# Design review: a minibinder against a Clostridium phage metallopeptidase domain

The binder covers a mixed surface on a phage metallopeptidase domain-containing protein from Clostridium: the edge of a strand, a hydrophobic stretch of strands and loops, and a pair of lysines. The binder has 72 residues, forming a short strand and three helices.

Target sequence: MNIIINNQNIITNNQINRVVKLTKFKDLDNTKLLVLEKKANIFQVNKIIYYINFLETHNCEGLYHQGKDFVILKLYNLDGNTEDKRLYGMGVLLHELKHRDDLMLNGMTTEISADNYAKKFLNNNSNVIKGILKLKNEWEVEEF

Starting binder: QEYNQEVVVGQQLYRAIKKNPEKVRRVLRENIEKLREVLEEYGDELSEKEKELIEDLIDIFESILEQYLGSV

Structure prediction before any mutation:
Amino acid sequence: MNIIINNQNIITNNQINRVVKLTKFKDLDNTKLLVLEKKANIFQVNKIIYYINFLETHNCEGLYHQGKDFVILKLYNLDGNTEDKRLYGMGVLLHELKHRDDLMLNGMTTEISADNYAKKFLNNNSNVIKGILKLKNEWEVEEF
Amino acid sequence: QEYNQEVVVGQQLYRAIKKNPEKVRRVLRENIEKLREVLEEYGDELSEKEKELIEDLIDIFESILEQYLGSV
């Protein structure tokens, strides 16, 4: 993926790329990704900080823009420690990429399709993902 | 040239739009305004990659406004 901004304090670019490579989603090299670790400040350009303010939510947050082939991943609204944020943040990314894949293949997508894919992928690949994301505990992902 | 949804928002952003559309509209408009000010004031100092990011974000936020929030 083309990771435009990620401060890498929660999930590294290497971790993202390694998990995404397991998905077998097609043509992701140019798909853009913006990773938001903080609510108010997102990136710096010439010592000027720009704001992207997504609304408060109580769970994982993301969106996919088909025309731009662009994913936004909001990590700052996730509960738990850094490991929880890696796991559930990865789940949000997989959810948005499934929206992308559904739109490419079928011309339509649903929240049920994206949620089911993300849960199944994380749970079925748990040993590999545990190693990549440096997770210490076992899990069963229930929602995204 | 008929496409499905230009932007697919996550379930939680969709709920926020339904719960308080005026707040979401205000936040999106503020984000767009700030990004446009950066292009106008600092455009000559930005790399092509930085300009593309800012333009993409403006387009994404405008798509959300048009698709989910409409004109007042």

Every structure here, and every gain, loss or tie in binding, is computed rather than measured. Each design is made from, and compared with, the best so far, called the working design. Changes always refer to binder residues.

## 1. Q5M, E6D, V9M and F61V

With Q5M, E6D, V9M and F61V together, the predicted grip on the target is looser. No reliable bound structure emerges. Before the changes, binder Gln5 and Val9 only graze the target, while Glu6 rests against the target's His65 and Phe61 against its Ile52. Shortening those last two side chains may cost contact, but no single change can be blamed.

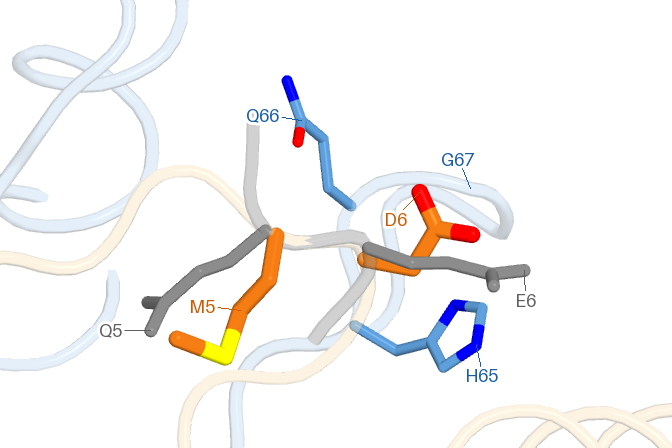
E6D and Q5M near target His65, Gln66 and Gly67, with old side chains gray, new ones orange and target residues blue. Only one of the repeated predictions is pictured each time, with dashes for its possible hydrogen bonds; the text follows the consensus of the predictions, so the two can differ.

## 2. V24T, L46M, E52R and L53A

With V24T, L46M, E52R and L53A, predicted affinity falls sharply. The binder's placement becomes uncertain. Alanine would leave much of Leu53's site against target Ile4, Ile5 and Phe70 empty, and arginine would put a positive charge beside target Lys32. Either could hurt, as could altering the residues that meet target Leu55 and Val45.

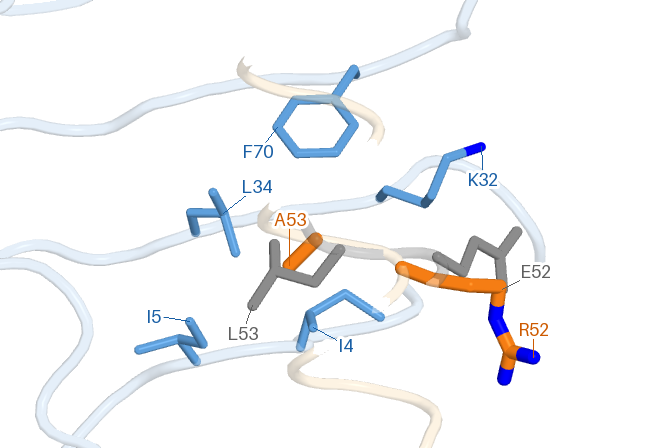
L53A and E52R with target Ile4, Ile5, Lys32, Leu34 and Phe70.

## 3. L57I

L57I is modeled next, and appears to impair binding. In the third helix, isoleucine keeps leucine's contact with target Ile52 and adds Phe43, while contacts shift in the first helix. The added contact does not explain the loss; a side chain branched close to the backbone may suit this helix less well.

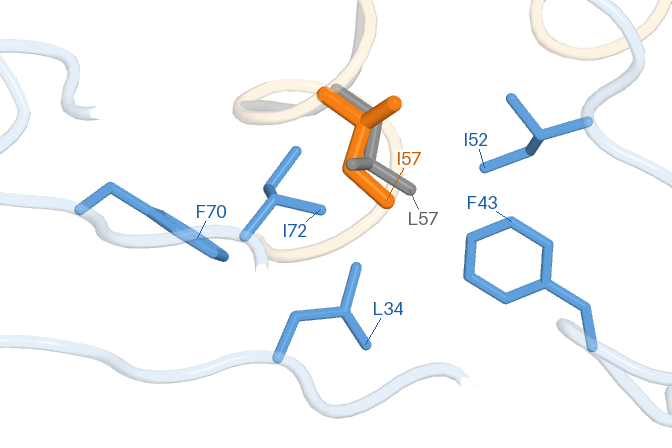
L57I among target Leu34, Phe43, Ile52, Phe70 and Ile72.

## 4. L57Q

The likely effect of L57Q is much weaker binding. The model finds no dependable pose. A polar amide replaces the leucine facing target Ile52, probably with few hydrogen-bond partners nearby. Together with design 3, this suggests that both hydrophobicity and shape matter here.

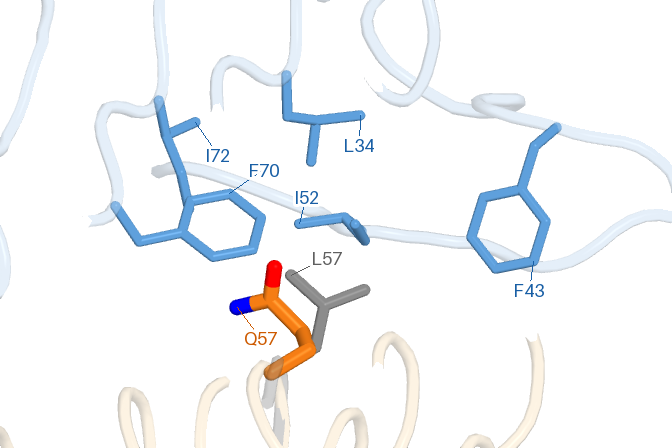
L57Q, laid onto the working design's pose, with target Phe43, Ile52 and Ile72.

## 5. L35F

With L35F, the binder is predicted to perform like the working design. Leu35, in the second helix, has no lasting target contact, and phenylalanine just brushes target Tyr51 and Ile52. Binder Phe61 meanwhile loses Ile52, so the larger ring may merely trade one contact for another. Leucine stays.

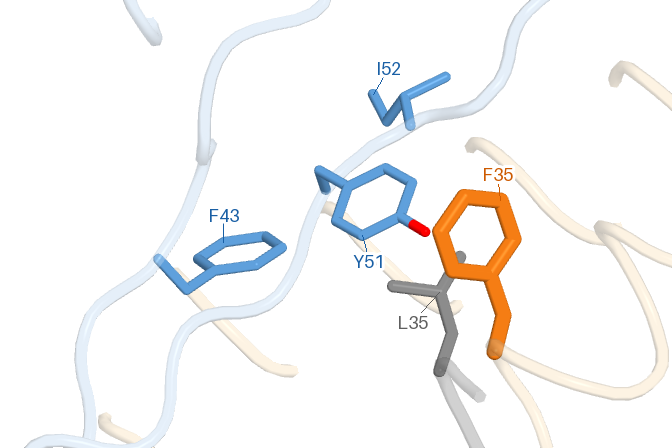
L35F near target Phe43, Tyr51 and Ile52.

## 6. Q5S, E6D, K23R and I60T

The variant with Q5S, E6D, K23R and I60T has a far looser predicted grip. It settles into no clear pose. One suspect is threonine, smaller and more polar than the Ile60 that lies against target His65, Phe70 and Ile72. However, E6D also appears in design 1, and neither change is tested alone.

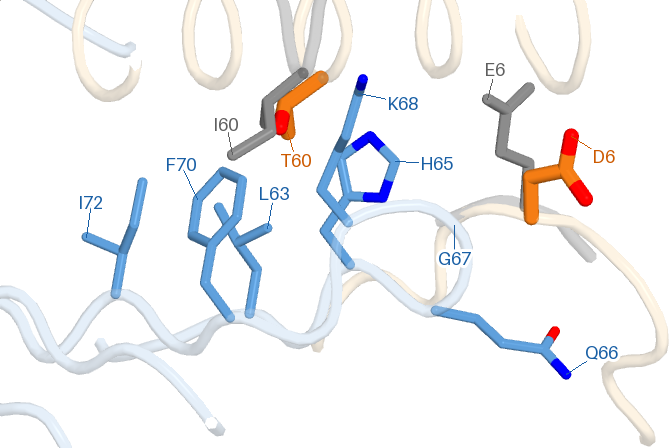
I60T and E6D with target His65, Gln66, Phe70 and Ile72.

## 7. E50Q

With E50Q, predicted affinity rises. Glu50, in the third helix, makes no stable target contact, and glutamine only skims target Gln44. At the binder's N-terminus, Glu2 now meets target Met108 and Tyr3 meets Glu111. Removing a charge at the interface rim may help, though the local contacts explain little. This becomes the working design.

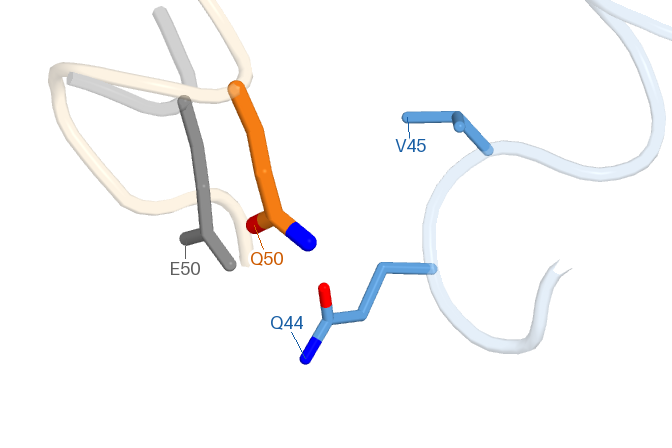
E50Q beside target Gln44 and Val45.

## 8. E52L

Modeling E52L appears to leave binding about the same. The salt bridge from Glu52 to target Lys32 disappears, and leucine finds no regular partner. That bridge seems dispensable, perhaps because binder Asp56 also pairs with Lys32. Glutamate is kept.

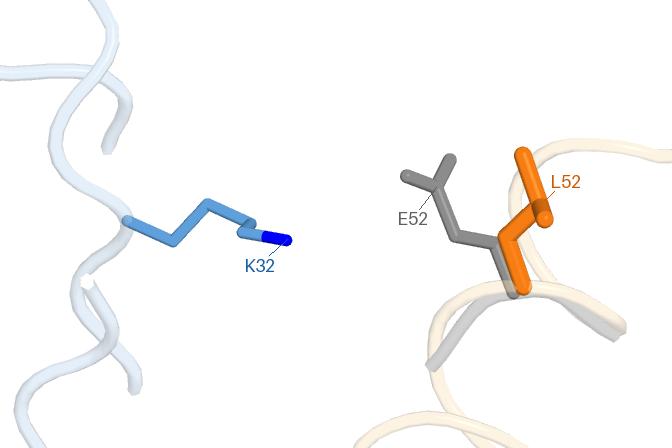
E52L beside target Lys32.

## 9. N4L

N4L is likely to weaken binding. Asn4, in the N-terminal loop, lightly touches target Gly107, whereas leucine makes no sustained contact. So small a difference says little about the cause, though an exposed loop may favor the polar residue.

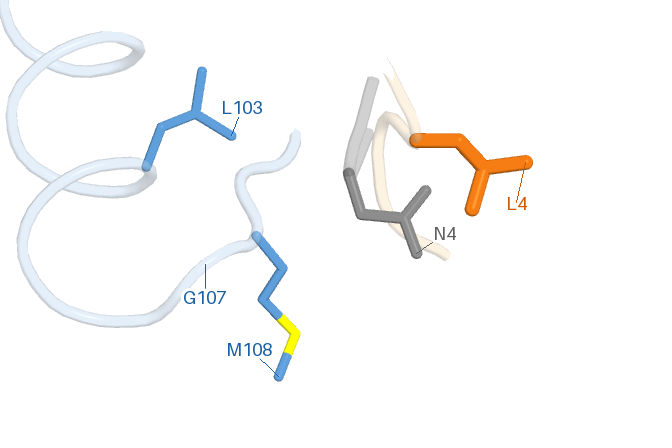
N4L near target Leu103, Gly107 and Met108.

## 10. E6V

With E6V, the binder is predicted to outperform the working design. Valine gives up glutamate's hydrogen bond and packing with target His65 but keeps the backbone hydrogen bond to Gln66. Elsewhere, binder Leu35 reaches target Tyr50, while the contacts of Glu2, Tyr3 and Val27 fade. Valine favors an extended backbone, which may steady the approach to the binder's strand. E6V is carried forward alongside E50Q.

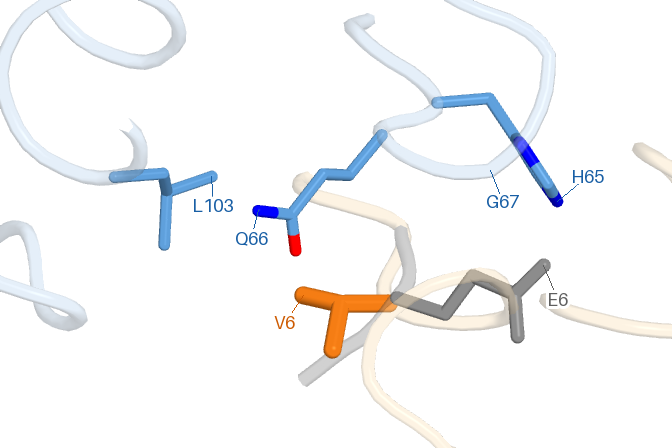
E6V with target His65, Gln66, Gly67 and Leu103.

## 11. F61P

The F61P variant's modeled grip is much looser. Its position on the target is unresolved. Proline removes the ring lying against target Ile52 and Phe54, and it lacks the backbone NH needed within a helix. It probably both empties that site and distorts the third helix.

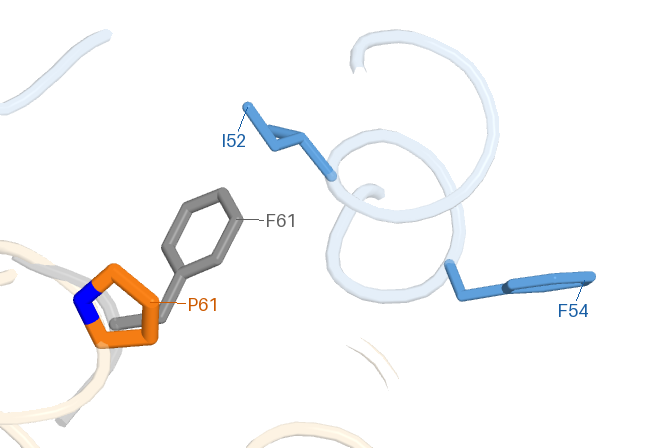
F61P beside target Ile52 and Phe54.

## 12. E52K

With E52K, computed affinity falls. The bridge to target Lys32 is replaced by a positive charge close to target Lys68, and binder Asp56 loses its own bridge to Lys32. Since neutral leucine is tolerated here, repulsion and the disturbance of Asp56 are likelier causes than the missing glutamate.

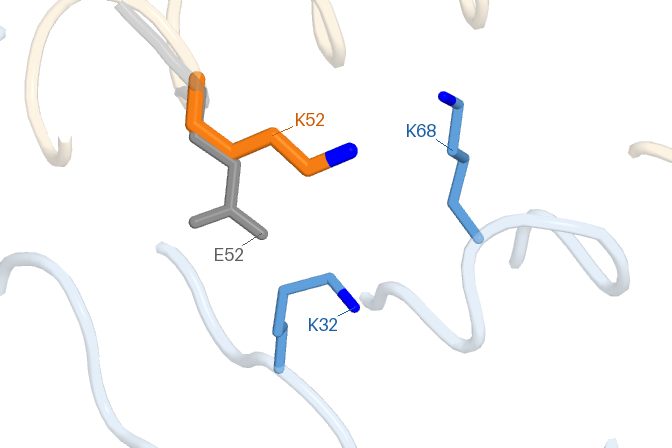
E52K near target Lys32 and Lys68.

## 13. L53I

L53I, when modeled, appears to impair binding severely. Leucine spans target Ile4, Ile5 and Phe70, but isoleucine retains only Ile4. The two are equal in size and similarly hydrophobic, so this site seems to need leucine's branching farther from the backbone.

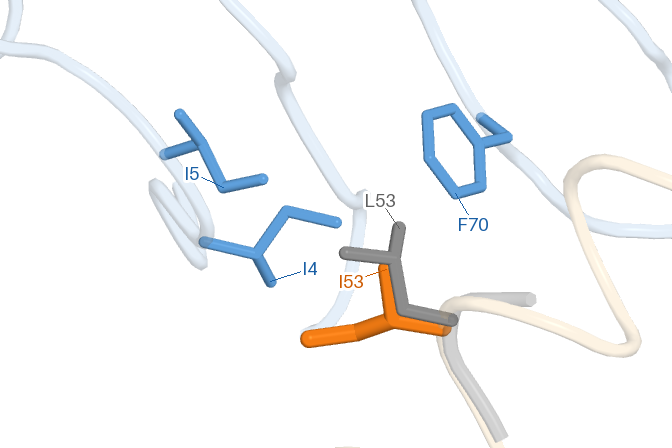
L53I with target Ile4, Ile5 and Phe70.

## 14. V6A

The expected effect of V6A is weaker binding. The backbone hydrogen bond to target Gln66 survives, although binder Leu35 loses target Tyr50. Local contacts do not separate the two residues, but the result fits the idea that valine helps hold this segment extended.

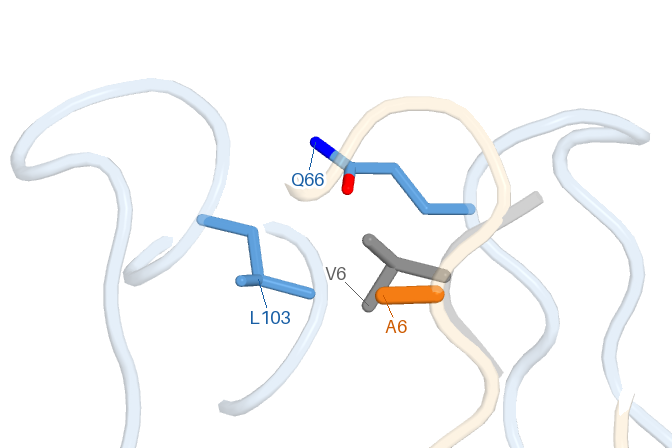
V6A near target Gln66 and Leu103.

## 15. G10A, Q12I, L46M and F61I

With G10A, Q12I, L46M and F61I, the binder is predicted to fall far short of the working design. No convincing complex forms. Gly10 hydrogen-bonds through its backbone to target Gly62, where an added methyl group may not fit. Gln12 lies against target Asn59 and Glu61, polar surroundings for isoleucine, and the Phe61 ring is also removed. The individual effects cannot be separated.

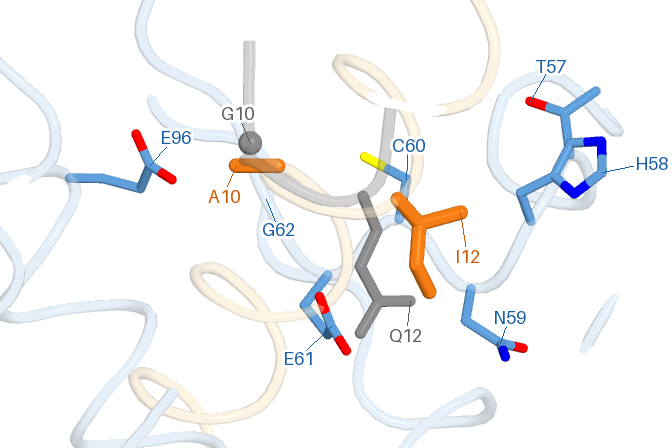
Q12I and G10A, laid onto the working design's pose, with target Asn59, Glu61 and Gly62.

## 16. Y3P, V8I, L13M and Y42H

Combining Y3P, V8I, L13M and Y42H gives a tighter predicted grip. Ile8 preserves valine's backbone hydrogen bond to target Tyr64 and its contact with His99. Met13 extends from target Phe54 to Leu55 and gains a backbone hydrogen bond to Glu61; binder Val24 and Val27 also close on Leu55. His42 keeps target Ile48 and adds a hydrogen bond to Tyr50, while Pro3 drops a faint contact with Gln66. Better enclosure of Leu55 and the new hydrogen bonds plausibly contribute, but the credit belongs to the group. All four enter the working design.

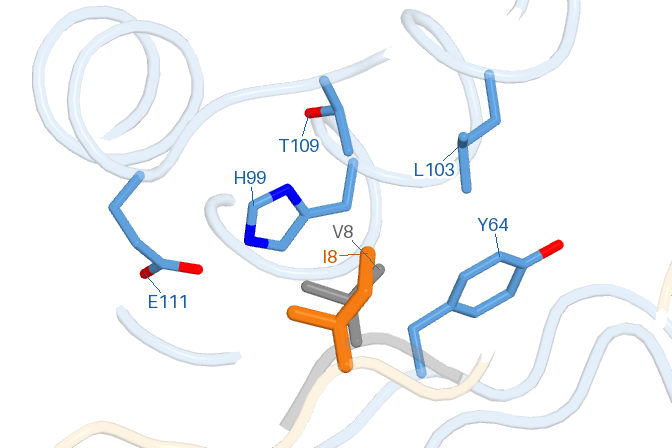
V8I with target Tyr64, His99, Leu103, Thr109 and Glu111.

## 17. V7L

With V7L, predicted affinity drops steeply. Both side chains contact target His65 from the binder's strand. Binder Met13 loses target Leu55, though Val6 and Phe61 gain contacts. These shifts hardly account for so large a loss; leucine's greater bulk and weaker preference for strands may unsettle the pairing.

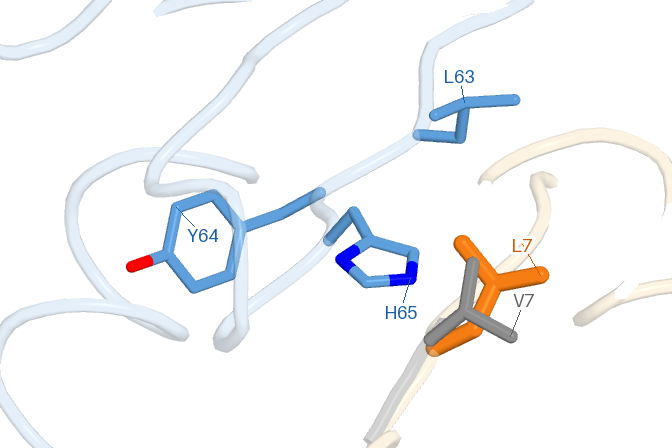
V7L beside target Leu63, Tyr64 and His65.

## What the predictions favor

The best overall is design 16, carrying Y3P, E6V, V8I, L13M, Y42H and E50Q. It is predicted to bind far better than the starting binder, with a confidently modeled interface.

Final binder: QEPNQVVIVGQQMYRAIKKNPEKVRRVLRENIEKLREVLEEHGDELSEKQKELIEDLIDIFESILEQYLGSV

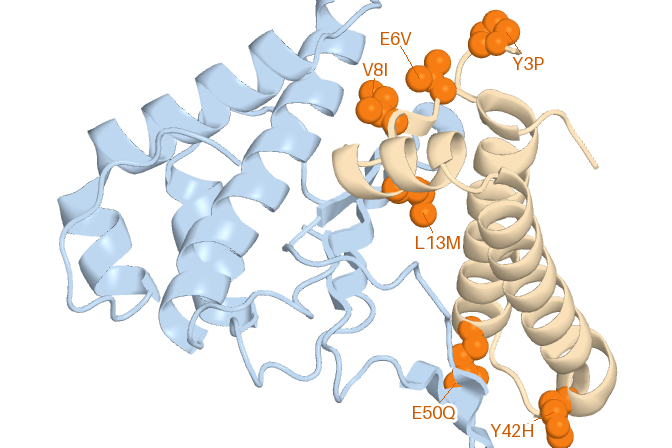
The final complex, with the target pale blue, the binder pale orange and side chains that differ from the start as orange spheres.

The predictions favor backbone pairing along the target's strand edge, with binder Asn4, Val6, Ile8 and Gly10 hydrogen-bonded to target Gly67, Gln66, Tyr64 and Gly62. Valine is preferred to glutamate or alanine at binder position 6, and to leucine at 7.

The hydrophobic surface calls for closely fitted side chains. Binder Leu53 covers target Ile4, Ile5 and Phe70; Ile60 meets His65, Phe70 and Ile72; Phe61 meets Ile52; and Met13, Val24 and Val27 surround Leu55. Leucine also beats both alternatives at binder position 57, although it makes no steady contact in the final model.

Target Lys32 and Lys68 suit acidic partners, supplied by binder Glu52, Asp56 and Asp59, though position 52 tolerates leucine. At the rim, neutral glutamine is favored over glutamate at 50.

The predictions argue against positive charge near those lysines, a polar residue at 57 and proline at 61. They also warn against treating similar hydrophobic residues as interchangeable: V7L and L53I each carry a large predicted cost.